The target was a DUF1236 domain-containing protein from Acinetobacter, possibly just one domain of it: MKTHWLLAASLALTAPALTLAAEETNSITTPDRVALTLGDSVQEMQTRMRASPIKVNSYELPATEKPNTLAVDYTYEIENMQYIITIVNNYVYKIKKENLDK

The starting binder was a nanobody, numbered here sequentially along its chain: QVQLVESGGGSVQAGGSLRLSCAASGKSLRGMLVGWFRQAPGKEREGVAALAIILESTYYADSVKGRFTVSLDNAKNTVYLQMNSLKPEDTALYYCAAVEGRYDDSLNPENYEYWGQGTQVTVSA

A model of the two together, with the target as the first chain:
Amino acid sequence: MKTHWLLAASLALTAPALTLAAEETNSITTPDRVALTLGDSVQEMQTRMRASPIKVNSYELPATEKPNTLAVDYTYEIENMQYIITIVNNYVYKIKKENLDK
Amino acid sequence: QVQLVESGGGSVQAGGSLRLSCAASGKSLRGMLVGWFRQAPGKEREGVAALAIILESTYYADSVKGRFTVSLDNAKNTVYLQMNSLKPEDTALYYCAAVEGRYDDSLNPENYEYWGQGTQVTVSA
């Protein structure tokens, strides 16, 4: 006699976040109209963005991805866009963008 | 929009060596996770080796570790699989694959977006 446990698992009802979500992308057009893409160097990023970052934060990547690996987020605001560009091992590893207009 | 073309397959006696090449066009492999997969008749496709330049990481299936080496020539946009000490069990159709923006679970074929057509490797006893 097997009783199937009801899959009425306790779904933790989480309210949806109402914040603007940054979009992950593999390439962006920079102010000098040259693309920045995953795998570009940190120097290429600094040259092409033509601005100073407004914030720089460092953290470790999740160990499931690669243990003991430093990531550095560079945040830029250019016109109405925010870009968060993550550098790992001096390469562009991840790009997030967000339109700051409501 | 990335095209991958494998070459370098062939027949070799056990204990021999082969080097497979995978030339890419459309995008640089530098920003990608690149993997080698193989499928023998009647078996599921399995991961062999993978490389992520950004993470300075290489990955190998246990069955090939110490015998196979994956590398990238960025100038030629070409990834290689050097296969040494080949065994009859290495006989398979070998595929090159790539994906952008994902670097974990690197030997899982479901994580790859772009695939080559494959090149046959046959190892006789």

The site combined the target's strand residues Tyr91 and Tyr93 with loop residues including Asn26, Leu38, Gly39, Lys66 and Asn89. The nanobody reached it with all three CDR loops. Nothing was measured in a lab: both the structures and the effect of each replacement were computed.

## Ser57 to glutamate

Swapping in S57E gave a weaker predicted binder than the starting design, the current lead. In CDR2, Ser57 had hydrogen bonded to the target's Lys66. Glutamate formed a salt bridge there instead, and the binder's Leu55 also packed against the lysine, but neighbouring Glu56 lost its backbone hydrogen bond to it. Pairing the charges may not have repaid that loss.

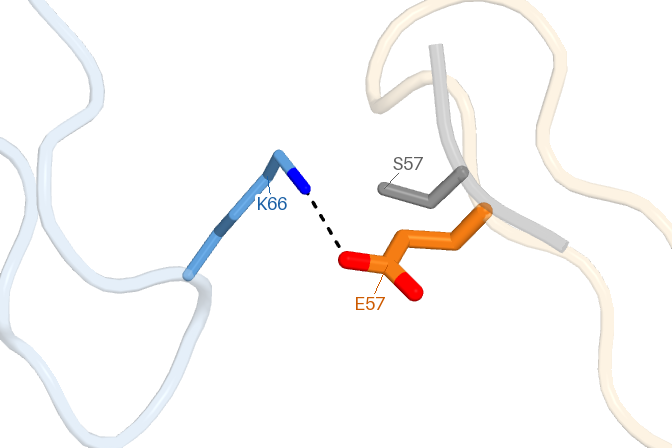
S57E beside Lys66, with the old side chain gray, the new one orange and the target blue. In every panel, a dashed line is a polar contact in that particular model; the text counts only contacts that most of the models share.

## Glu100 to aspartate

The E100D variant's predicted engagement with the target faded. Glu100, in CDR3, had hydrogen bonded to the target's Asn26 and rested against both Asn26 and Leu38. Aspartate kept only the packing on Asn26. It has the same charge but is one carbon shorter, so reach was probably the problem.

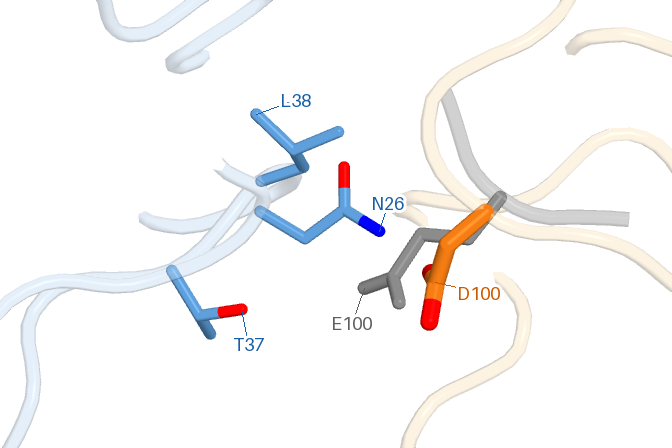
E100D with the target's Asn26, Thr37 and Leu38.

## Gly101 to phenylalanine

With G101F, the complex was predicted to be far looser than with the current lead. This CDR3 glycine had only grazed the target's Glu24, Asn26 and Leu38, and the variant had no reliable docked position. The ring may have lacked room, or the loop may have needed glycine's backbone freedom.

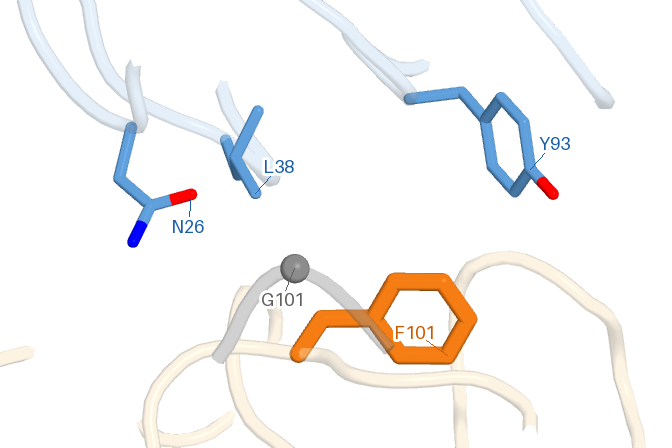
G101F with the target's Asn26, Leu38 and Tyr93.

## Glu56 to lysine

Putting in E56K left predicted binding about level with the current lead. Like glutamate, lysine at this CDR2 position packed against the target's Asn89 and hydrogen bonded to Lys66 through the backbone. A backbone bond needs no particular side chain, which may explain why reversing the charge mattered so little.

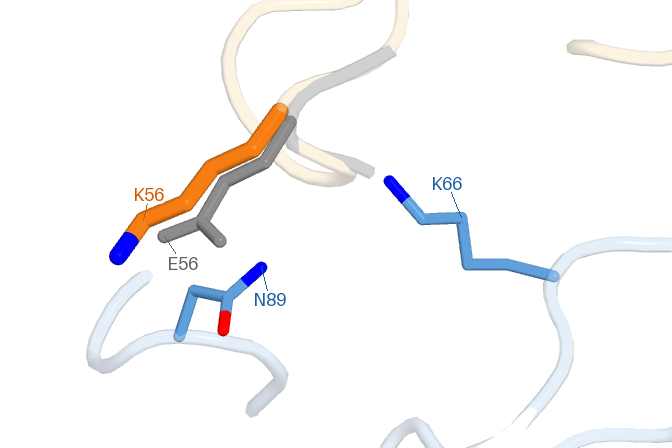
E56K, with old and new binders overlaid, near the target's Lys66 and Asn89.

## Leu55 to valine

The L55V variant's modelled hold on the target fell sharply. Leu55, in CDR2, had lain against the target's Tyr93 and made a backbone hydrogen bond to Lys66. With valine, the binder could not be placed with confidence. Although also hydrophobic, valine is shorter and branches nearer the backbone, so it may have fitted poorly.

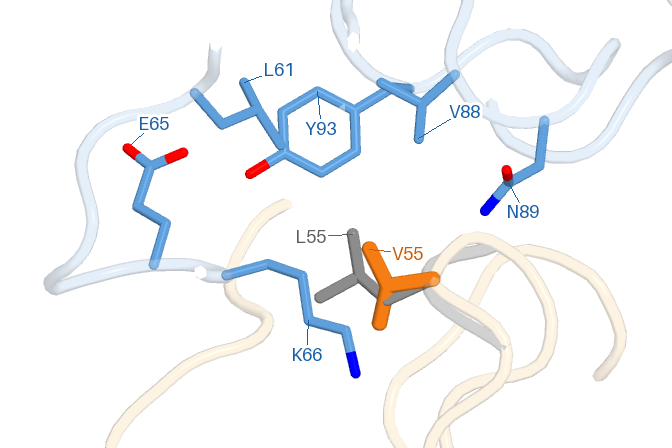
L55V amid the target's Leu61, Lys66, Val88 and Tyr93.

## Arg30 to proline

The complex bearing R30P was predicted to be about as tight as with the current lead. Arg30, in CDR1, had formed salt bridges with the target's Asp40 and Glu44, while packing on Gly39 and hydrogen bonding to its backbone. Proline traded all this for contact with Tyr91. Either the salt bridges were worth little or the new packing compensated.

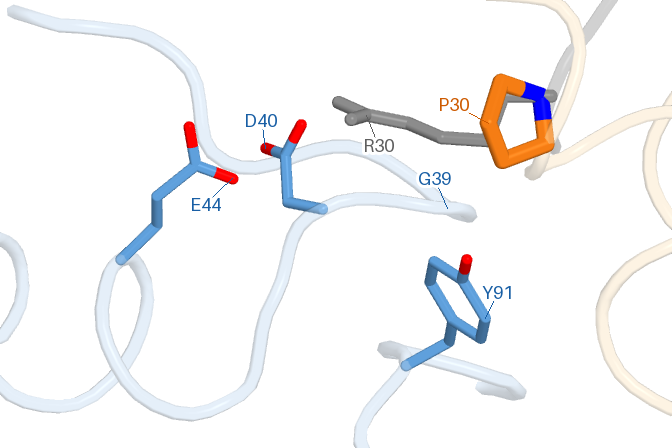
R30P with the target's Gly39, Asp40, Glu44 and Tyr91.

## Arg30 to glutamate

Swapping in R30E produced a much weaker predicted binder, with no dependable pose. Since neutral proline had been tolerated, losing arginine's contacts was unlikely to be the whole cause. More plausibly, the target's acidic Asp40 and Glu44 repelled the new negative charge.

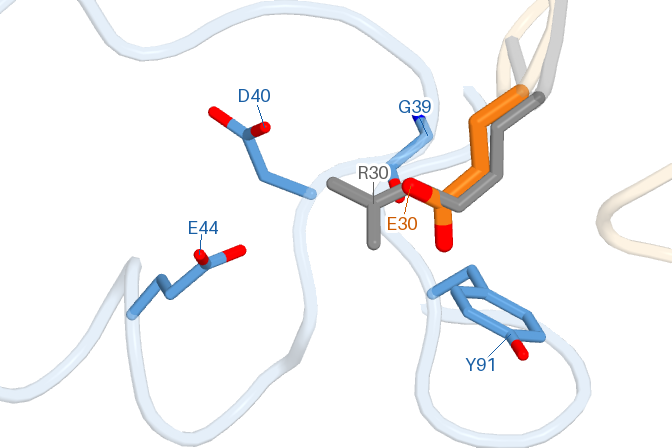
R30E overlaid on the earlier pose, near the target's Asp40, Glu44 and Tyr91.

## Ile54 to tyrosine

The I54Y variant's computed engagement dropped steeply. Ile54, in CDR2, had nestled against the target's Gly39, Tyr91 and Tyr93, with a backbone hydrogen bond to Asn89. Tyrosine left the binding arrangement uncertain, perhaps because its large, flat ring could not occupy the same space.

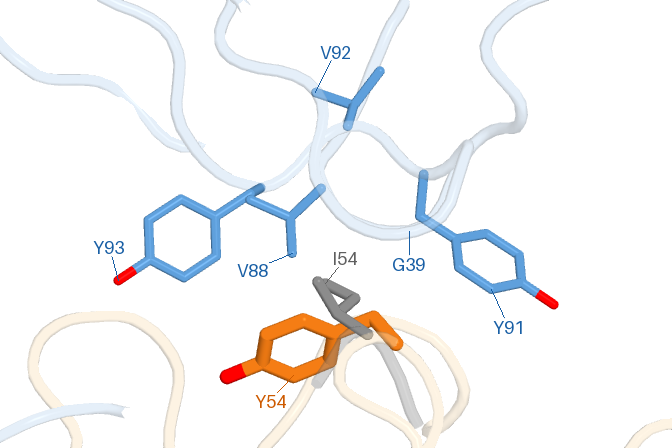
I54Y overlaid on the earlier pose, among the target's Gly39, Val88, Tyr91 and Tyr93.

## Tyr103 to histidine

With Y103H, the predicted complex was tighter, and this variant became the current lead. The smaller CDR3 ring still packed on the target's Tyr93. Elsewhere, the binder's Leu55 gained contact with Lys66, while Arg30 lost its hydrogen bond to Gly39, Ile54 its packing on Gly39, and Glu56 its packing on Asn89. The binder may have settled differently, but these contacts did not clearly explain the gain.

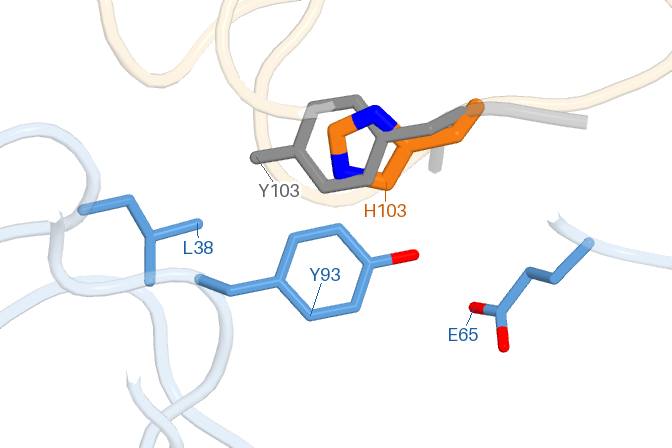
Y103H with the target's Leu38, Glu65 and Tyr93.

## Ile54 to phenylalanine

Adding I54F made a far weaker predicted binder than the current lead. Ile54 had by now been packing on the target's Val88, Tyr91 and Tyr93, and phenylalanine yielded no trustworthy pose. As it lacks tyrosine's hydroxyl, the aromatic ring itself looked like the difficulty in both variants.

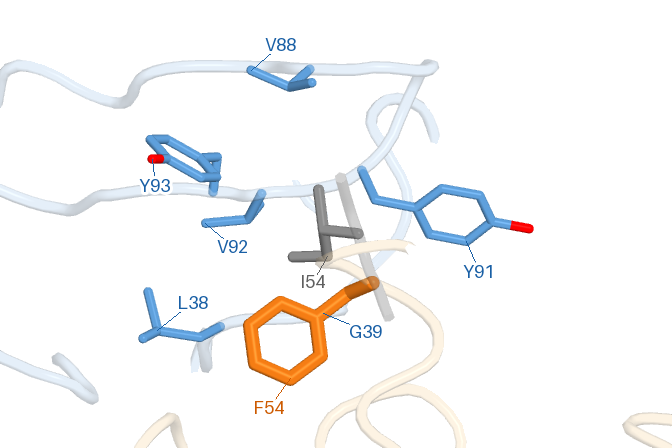
I54F among the target's Val88, Tyr91 and Tyr93.

## Gly101 to leucine

The G101L variant's predicted engagement fell a long way. Where glycine had brushed the target's Asn26 and Leu38, leucine packed on Tyr93, and the binder's His103 gained contact with Glu65. The added contacts did not account for the decline, though strain in a loop suited to glycine could have.

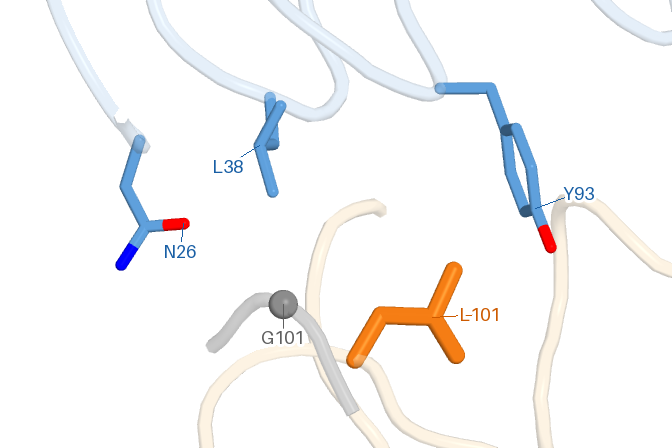
G101L with the target's Asn26, Leu38 and Tyr93.

## Arg102 to tyrosine

The complex carrying R102Y was modelled as tighter, making this the current lead, with Y103H retained. Arg102, in CDR3, had made no lasting contact, whereas tyrosine packed on the target's Glu65 and Tyr93. The binder's His103 left Tyr93, and Glu100 recovered a hydrogen bond to Asn26. A broad, rigid ring probably covered this surface better than a flexible arginine could.

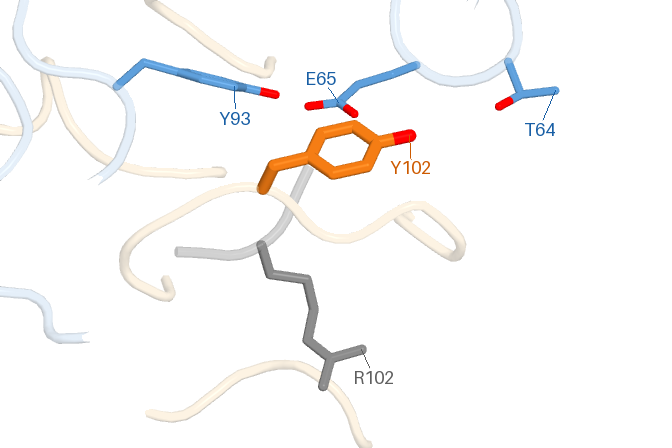
R102Y with the target's Thr64, Glu65 and Tyr93.

## Leu55 to tryptophan

Swapping in L55W left a much weaker predicted binder. Leucine had packed against the target's Lys66 and Tyr93 while keeping its backbone hydrogen bond, but tryptophan gave no convincing docked structure. With both a smaller and a larger side chain faring badly, the space seemed to demand a close fit.

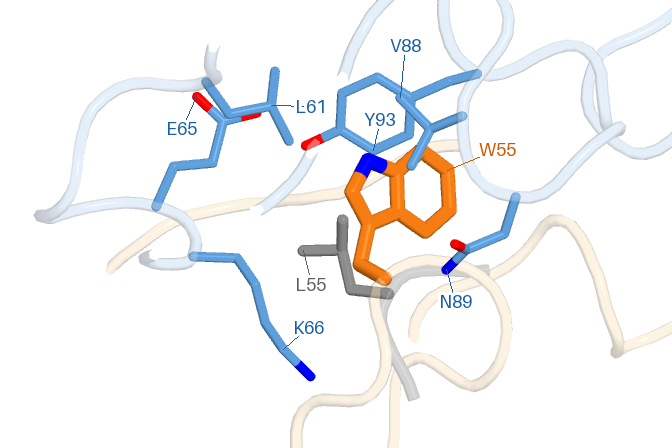
L55W overlaid on the earlier pose, amid the target's Leu61, Lys66 and Tyr93.

## Gly101 to threonine

The G101T variant's modelled grip weakened greatly. Glycine had only skimmed the target's Leu38, yet threonine left the pose unresolved. Even a modest, polar side chain was costly, suggesting that this position needed flexibility or very close clearance.

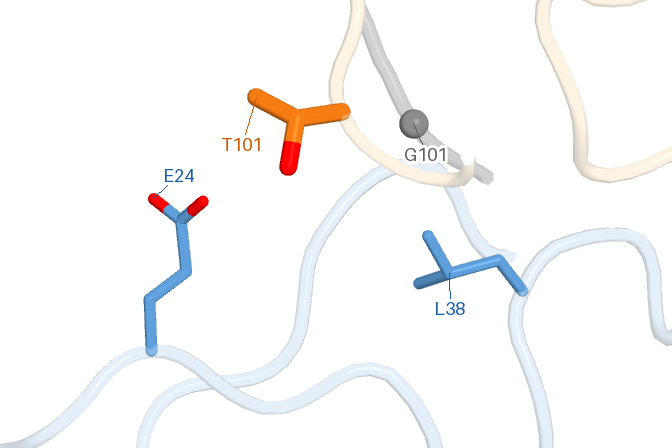
G101T near the target's Glu24 and Leu38.

## Leu55 to methionine

With L55M, the complex was predicted to be far looser than with the current lead. No reliable arrangement emerged to replace leucine's contacts with the target's Lys66 and Tyr93. Methionine is similar in size and also hydrophobic, but unbranched, so leucine's particular shape appeared to matter.

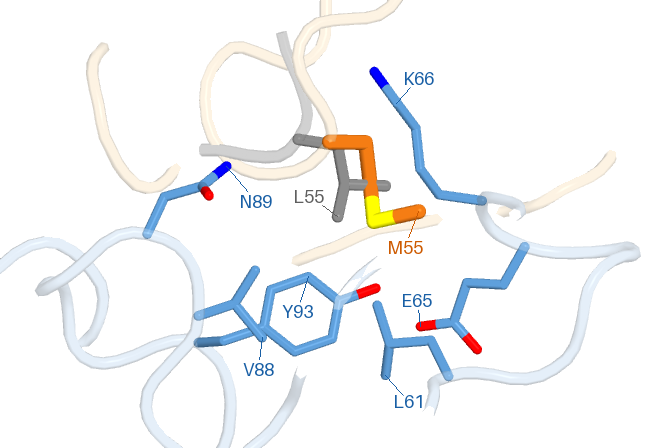
L55M overlaid on the earlier pose, amid the target's Leu61, Lys66 and Tyr93.

## Glu113 to lysine

Introducing E113K gave a stronger predicted binder, which became the current lead. Neither residue at this CDR3 position touched the target consistently, so contacts offered no explanation. The charge reversal may have suited the acidic target at a distance, or altered how the loop sat.

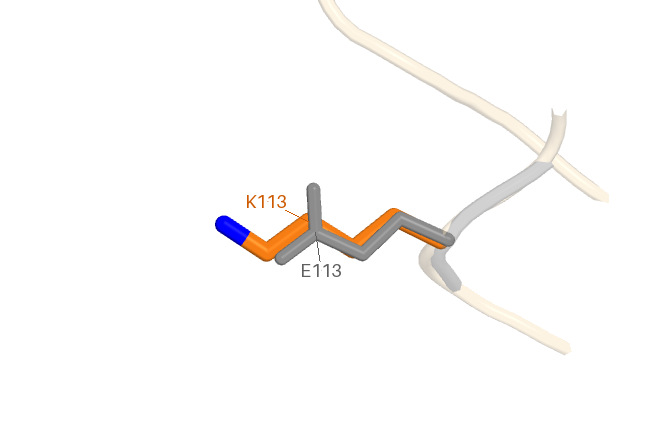
E113K, with no target residue close enough to be drawn.

## What the predictions favored

The best design combined Y103H, R102Y and E113K. It had a confidently modelled interface and was predicted to bind far better than the start: QVQLVESGGGSVQAGGSLRLSCAASGKSLRGMLVGWFRQAPGKEREGVAALAIILESTYYADSVKGRFTVSLDNAKNTVYLQMNSLKPEDTALYYCAAVEGYHDDSLNPENYKYWGQGTQVTVSA

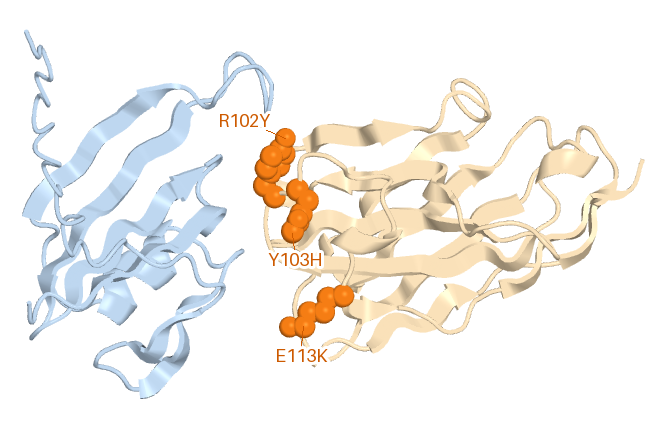
The final complex, with the target pale blue, the binder pale orange and the changed side chains as orange spheres.

The predictions favored a close-fitting hydrophobic pair in CDR2: Ile54 against the target's Val88, Tyr91 and Tyr93, and Leu55 against Lys66 and Tyr93. Backbone hydrogen bonds secured this loop to the target's Asn89 and Lys66. Binder position 56 accepted either charge, while small, polar serine suited position 57 better than glutamate.

In CDR3, they favored glutamate's reach at 100, glycine at 101, and a tyrosine at 102 to cover the target's Glu65 and Tyr93. Histidine at 103 and lysine at 113 also helped, though neither held a steady contact in the final model. In CDR1, position 30 accepted arginine or proline, and Arg30 finished against the target's Gly39 and Tyr91 without its salt bridges.

The changes to avoid, by these predictions, were an aromatic ring at binder position 54, a different shape at 55, added bulk at 101, and a negative charge at 30, near the target's Asp40 and Glu44.